# Mutating an antibody Fv against a DUF2442 domain-containing protein

The surface this antibody Fv covers on its target, a bacterial DUF2442 domain-containing protein, consists mostly of loops and short helical stretches. It offers hydrophobic side chains, exposed backbone and acidic groups. All structures and binding effects described here, however plausible, are computed rather than measured.

Target: MFLHITAARYIDNYKVEVQFNNGRKGIADLAEVIKGPIFETLTDKNYFLLLKIDPDLETITWPNGIDIAPEYVYFQAFKNDPQLQDQFKTWGYVF

Starting Fv: VH: QVQLVQSGAEVKKPGASVKVSCKASGYTITGSAMHWVRQAPGQGLEWMGYIRPAYGKAKYNEKFRGKATMTSDTSASTAYMELSSLRSDDTAVYYCARSTYGHLALDYWGQGTTVTVSS VL: DIVMTQSPSTLSASVGDRVTITCKASQDVYKLLAWYQQKPGKAPKLLISDANYLESGVPSRFSGSGSGTEFTLTISSLQPDDFATYFCQQQAFLPFTFGQGTKLEIK

Predicted starting complex, target first:
Amino acid sequence: MFLHITAARYIDNYKVEVQFNNGRKGIADLAEVIKGPIFETLTDKNYFLLLKIDPDLETITWPNGIDIAPEYVYFQAFKNDPQLQDQFKTWGYVF
Amino acid sequence: QVQLVQSGAEVKKPGASVKVSCKASGYTITGSAMHWVRQAPGQGLEWMGYIRPAYGKAKYNEKFRGKATMTSDTSASTAYMELSSLRSDDTAVYYCARSTYGHLALDYWGQGTTVTVSS
Amino acid sequence: DIVMTQSPSTLSASVGDRVTITCKASQDVYKLLAWYQQKPGKAPKLLISDANYLESGVPSRFSGSGSGTEFTLTISSLQPDDFATYFCQQQAFLPFTFGQGTKLEIK
């Protein structure tokens, strides 16, 4: 079953509280990806906070159609969970 | 070198269809979006929509819903736009232009394809 | 749809002049605005993204400013190569609308 984001709420800066289809809930800090060259258009926090869940993609999207992979958001929310490290290695986010 | 090369000019009768191609080189099209922009003679630019080749999904300006169909062939590094039920006011230059995934400014443009609709 | 209104529609100027073109949005588009230059028979060329970011290879005499609903493109010392039509485009909300253009002509 593909990982999906079922709810998202802006916290502050580039942090988002998210709930996943596997029942987990956490806070993802997206600062690293947002401040990188790929997402430069989202660095304005007043625009960043306009995020919503796209009902078709079941992930975070912005009004300009940019989205972010649920797996990356899950990694950022739970990256220190020792039980998930093998999964994160499989996804290519850690060694 | 990023380059977008479009198919040649087309002359069509009202009611016909046309399919314009945009072949990309110098980058991988699945990492970006391909936009279509039209310019009628002596007029400004009008954004028609974009396709994301990685997902095969398009977003349209509602003015062109049902008129334009945007597709891509990732193996051929080519984006397409088909215009149906052509009318004389569809006469324009049609540009493809790319944006990166997270930055929507149109940094590279095709040379344009002139579509002329006349009886 | 967000309406982008440029002024002036036509501008006559001499080489060496400082020129300013404005672009007004019908609603807040944040800093998500681009400027393009187009010469007759050619595709548009990206000059500025995100209101004020000068694209690689664009001369430093071009600058952009603004946010929200009002934006400007400034050419500090006009050169012969700068006579063209200029378009703004908002990129905050679909559909990504362009301004009607400003034609910059030699005086």

Numbering is sequential along each chain. Initially, CDR-H3 lies against target I38, F39, T41, N64, I66 and D67, while the light chain covers target T41, N46, Y47, L50, P63 and N64. Each variant is made from the parent, the best design so far.

## Light-chain A to L at position 92 and L to I at position 94

Predicted affinity is lower than the parent's. In CDR-L3, the A92 backbone hydrogen-bonds to target Y47 and N64, while L94 only grazes target P63 and N64. The variant cannot be placed reliably. Leucine may crowd those hydrogen bonds, though neither mutation is tested alone.

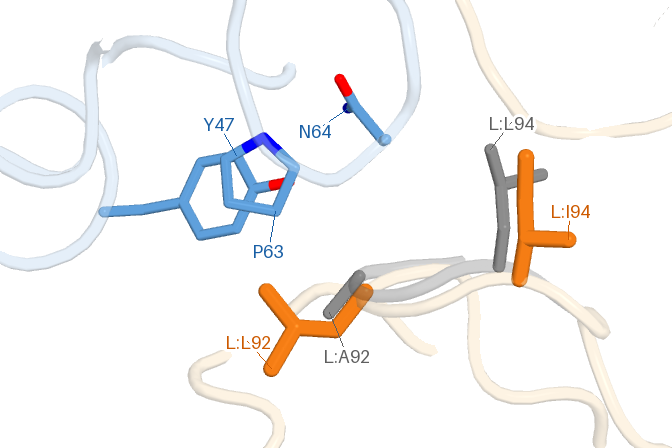
Light-chain A to L at position 92 and L to I at position 94, overlaid on the parent's pose, with old side chains gray, new ones orange and target Y47, P63 and N64 blue. These views use one predicted model apiece and draw its polar contacts as dashes; only those that persist from model to model count as bonds in the text.

## Heavy-chain L to N at position 104 and light-chain A to Q at position 92

This pair is predicted to be affinity-reducing. L104 in CDR-H3 rests against target N64 and I66, and polar asparagine would plausibly replace it poorly. Glutamine also adds bulk at light-chain position 92. With no dependable model of the complex, both explanations remain inferences.

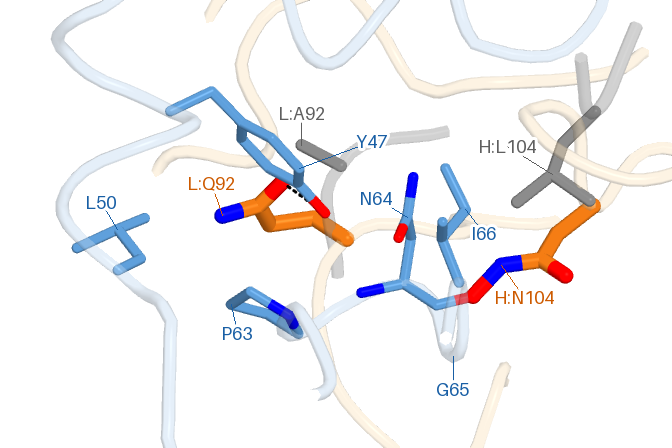
Light-chain A to Q at position 92 and heavy-chain L to N at position 104, near target Y47, N64 and I66.

## Light-chain Y to K at position 53

Against the parent, modelled binding is stronger. The CDR-L2 tyrosine has no lasting target contact, whereas lysine forms a salt bridge with target E40. A long, positive side chain appears to suit this acidic helix residue, and the mutation is carried forward.

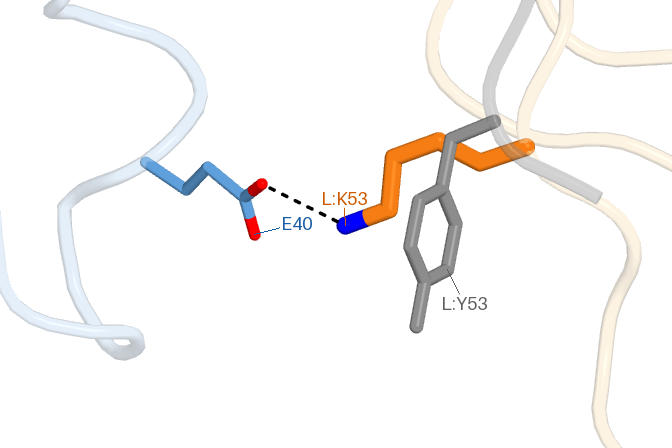
Light-chain Y to K at position 53, with target E40.

## Heavy-chain Y to S at position 55 and light-chain F to Y at position 93

These mutations have a roughly neutral influence on predicted binding, and neither is kept. Position 55 in CDR-H2 makes no steady contact either way. In CDR-L3, Y93 retains phenylalanine's contact with target P63 but loses target L50. Heavy-chain Y101 and L104 also lose target F39 and I66, respectively. The contacts do not explain why these losses cost so little.

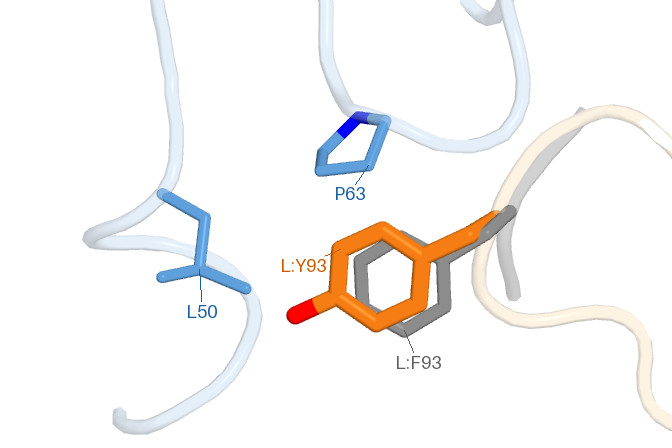
Light-chain F to Y at position 93, with target L50 and P63.

## Heavy-chain L to Y at position 104 and light-chain F to H at position 93

With this pair included, the binder is expected to underperform the parent by a wide margin. No convincing binding arrangement emerges. Tyrosine may be too large for leucine's place against target N64 and I66, and histidine offers target L50 and P63 a more polar ring.

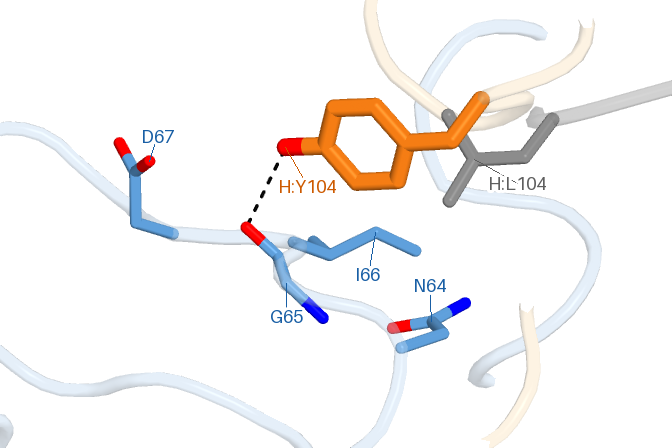
Heavy-chain L to Y at position 104, with target N64, G65, I66 and D67.

## Light-chain D to F at position 50 and A to W at position 92

For this variant, computed binding is far lower. D50 in CDR-L2 sits near the like charge of target E40, so removing it might seem helpful. Tryptophan, however, puts a large ring where the binder's backbone meets target Y47 and N64. The new geometry is uncertain, but crowding would fit all the larger residues tried at position 92.

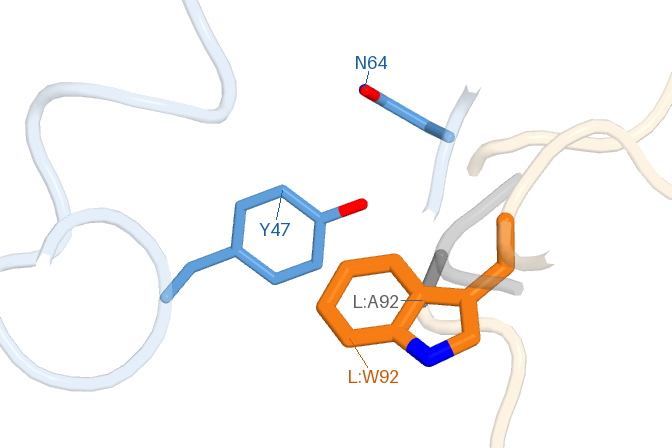
Light-chain A to W at position 92, with target Y47 and N64.

## Light-chain F to M at position 93 and F to Y at position 96

Predicted affinity falls far below the parent's. These CDR-L3 rings normally meet the target, F93 at L50 and P63 and F96 at N64. Methionine gives up a flat packing face, and tyrosine adds a hydroxyl that may lack room. Without a trustworthy structure or single mutants, the effects cannot be separated.

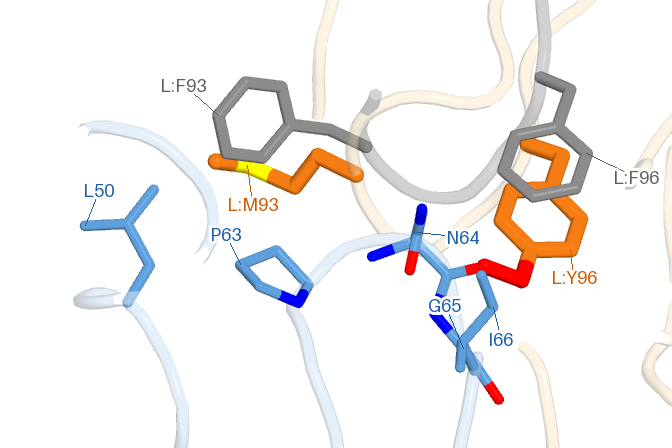
Light-chain F to M at position 93 and F to Y at position 96, near target L50, P63 and N64.

## Heavy-chain K to I at position 57 and light-chain Y to F at position 30

The prediction classes this pair as affinity-enhancing, and both mutations join the parent. In CDR-H2, isoleucine reaches target L57, where lysine had no stable contact. In CDR-L1, phenylalanine keeps target N46 and Y47 but here loses target L50. The new hydrophobic pairing is a plausible cause, although removing the tyrosine hydroxyl may also matter.

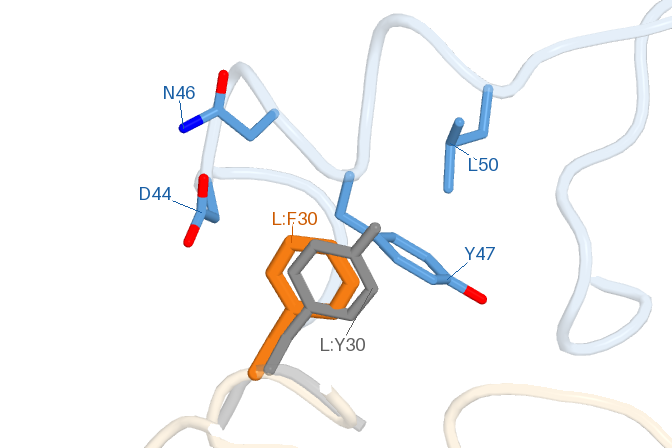
Light-chain Y to F at position 30, with target D44, N46, Y47 and L50.

## Heavy-chain R to V at position 52

Modelled binding is weaker than the parent's. This CDR-H2 arginine forms a salt bridge with target D67, while short, uncharged valine finds no steady partner. Heavy-chain Y55 also loses a contact it makes with target L57 in this parent. The lost charge pair probably explains the drop.

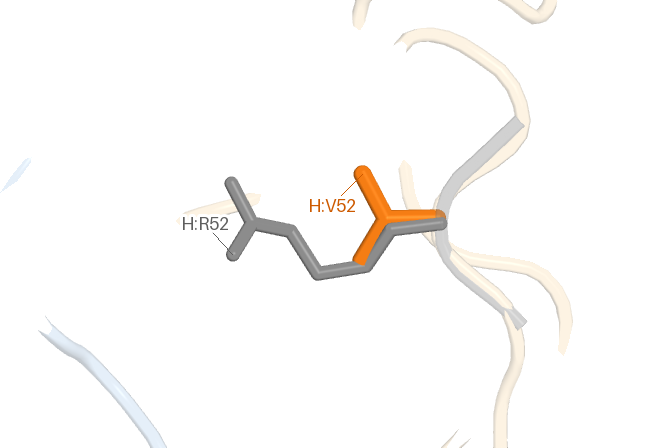
Heavy-chain R to V at position 52, with the parent overlaid on the variant's pose.

## Heavy-chain Y to D at position 50

This CDR-H2 mutation is predicted to disfavor binding. Tyrosine brushes target N64 and G65, and aspartate loses even that. Heavy-chain R52 gains a hydrogen bond to the target G65 backbone, evidently without compensating. The ring may fill space that a small, charged group cannot.

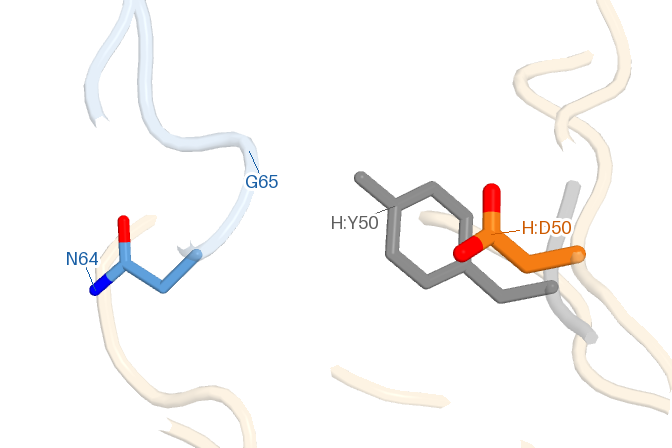
Heavy-chain Y to D at position 50, with target N64 and G65.

## Light-chain F to E at position 93 and L to I at position 94

With these mutations, the binder is expected to track the parent closely, and the parent stays. E93 keeps target P63 but gives up target L50. Where leucine only skimmed target P63, I94 makes a backbone hydrogen bond to it and leans on target N64. Heavy-chain Y50 gains a hydrogen bond to the target N64 backbone, while heavy-chain Y55 loses target L57. Gains and losses may cancel.

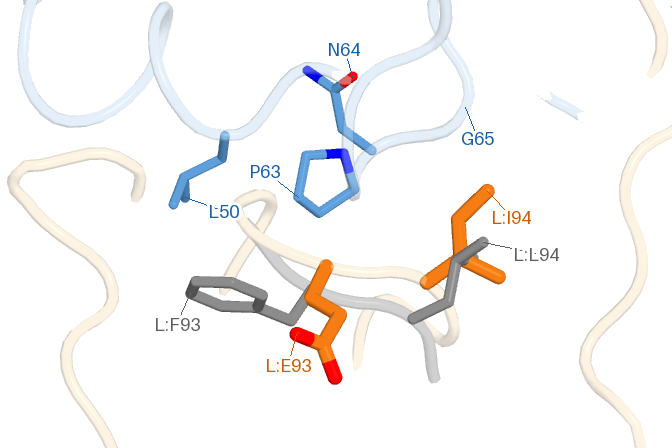
Light-chain F to E at position 93 and L to I at position 94, with target L50, P63, N64 and G65.

## Heavy-chain Y to F at position 50 and light-chain L to M at position 32

For this pair, predicted binding is higher, and both are retained. Heavy-chain F50 keeps a ring lightly against target N64. M32 in CDR-L1 meets target T41 and Y47, as leucine did. Heavy-chain Y101 gains target I66, while heavy-chain Y55 loses target L57. The fit may be subtly better, but neither mutation can take sole credit.

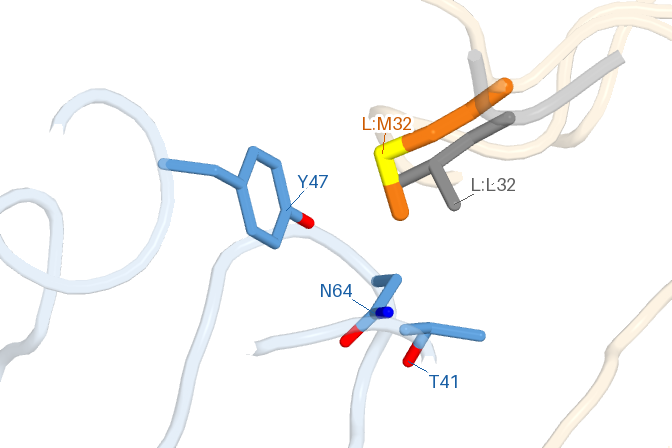
Light-chain L to M at position 32, with target T41, Y47 and N64.

## Heavy-chain R to V at position 52 and light-chain F to E at position 93

Computed affinity is far lower than the parent's. Valine touches target I38 but forfeits the salt bridge to target D67, and glutamate loses target L50. Heavy-chain K59 loses its salt bridge to target D54, and heavy-chain Y101 loses target I66 and its hydrogen bond to the D67 backbone. New packing on target P37 and G65 does not compensate. Glutamate, tolerated earlier beside light-chain I94, may cost more without the arginine.

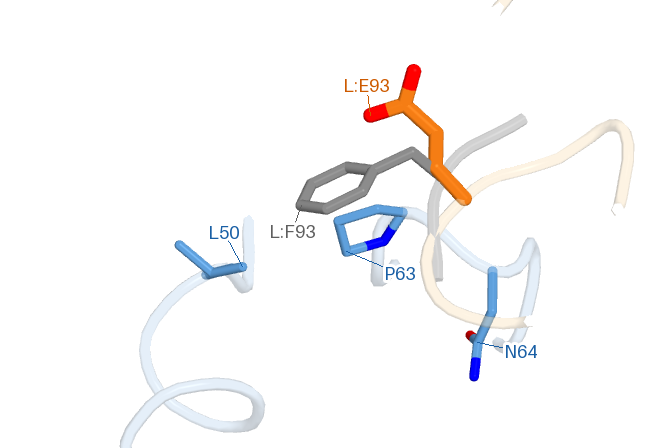
Light-chain F to E at position 93, with target L50, P63 and N64.

## Light-chain M to L at position 32 and Q to Y at position 91

This variant is predicted to be affinity-neutral and is set aside. Leucine covers target T41 and Y47 as methionine does, and position 91 in CDR-L3 hardly reaches target N64 with either residue. Similar contacts fit the similar outcome.

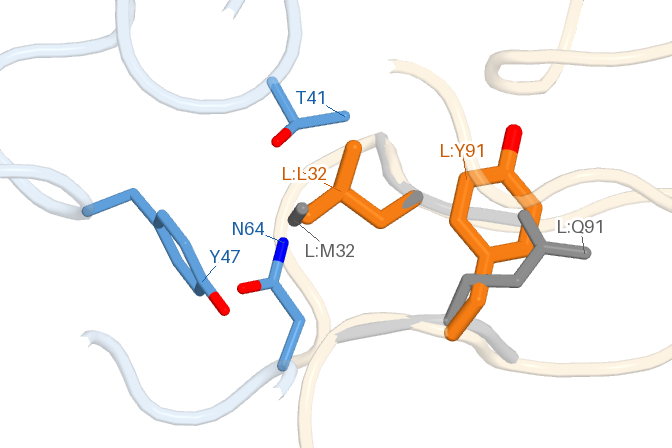
Light-chain M to L at position 32 and Q to Y at position 91, with target T41, Y47 and N64.

## Heavy-chain Y to K at position 55 and light-chain Q to Y at position 91

Against the parent, predicted binding is stronger, and both mutations are kept. Neither residue at position 55 holds a target contact, and Y91 only grazes target N64, as glutamine did. Heavy-chain H103 regains packing against target T41. Lysine might complement the acidic surface from a distance, but direct contacts leave the gain largely unexplained.

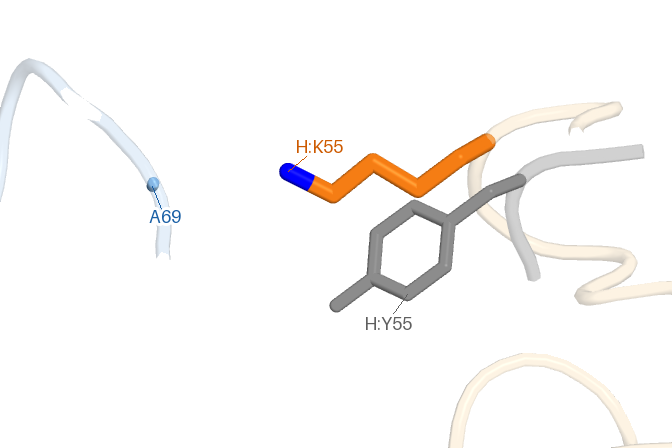
Heavy-chain Y to K at position 55, with target A69.

## What this target wants from a binder

This last variant is the best overall, with a confidently modelled interface and far better predicted binding than the start. It carries heavy-chain F50, K55 and I57 and light-chain F30, M32, K53 and Y91.

Final Fv: VH: QVQLVQSGAEVKKPGASVKVSCKASGYTITGSAMHWVRQAPGQGLEWMGFIRPAKGIAKYNEKFRGKATMTSDTSASTAYMELSSLRSDDTAVYYCARSTYGHLALDYWGQGTTVTVSS VL: DIVMTQSPSTLSASVGDRVTITCKASQDVFKMLAWYQQKPGKAPKLLISDANKLESGVPSRFSGSGSGTEFTLTISSLQPDDFATYFCQQYAFLPFTFGQGTKLEIK

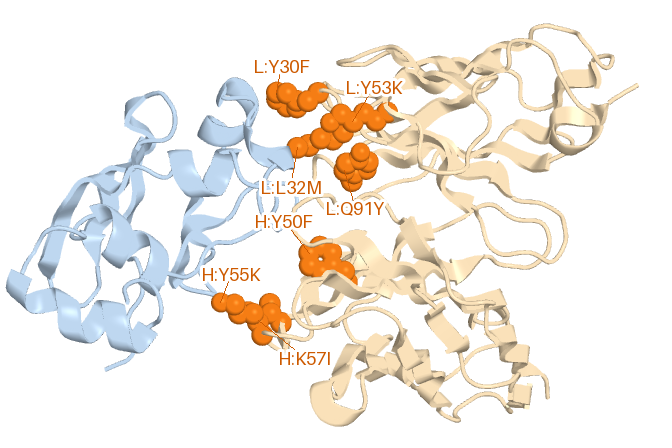
The final complex, with the target pale blue, the binder pale orange and side chains that differ from the start as orange spheres.

The predictions favor positive side chains opposite the target's acids: heavy-chain R52 at D67, heavy-chain K59 at D54 and light-chain K53 at E40. They also favor hydrophobic packing, with heavy-chain I57 on target L57, heavy-chain Y101 and L104 on target I66, and light-chain F30 and M32 around target Y47. Light-chain F93 covers target L50 and P63, though it tolerates some substitutions, and light-chain F96 meets target N64. Backbone hydrogen bonds from heavy-chain G102 and light-chain A92 and L94 complete the interface.

The predictions argue against removing heavy-chain R52 or replacing the ring at heavy-chain position 50 with aspartate. Less directly, since the evidence comes from paired mutations, they favor keeping light-chain position 92 small and leaving heavy-chain L104 and light-chain F96 unchanged.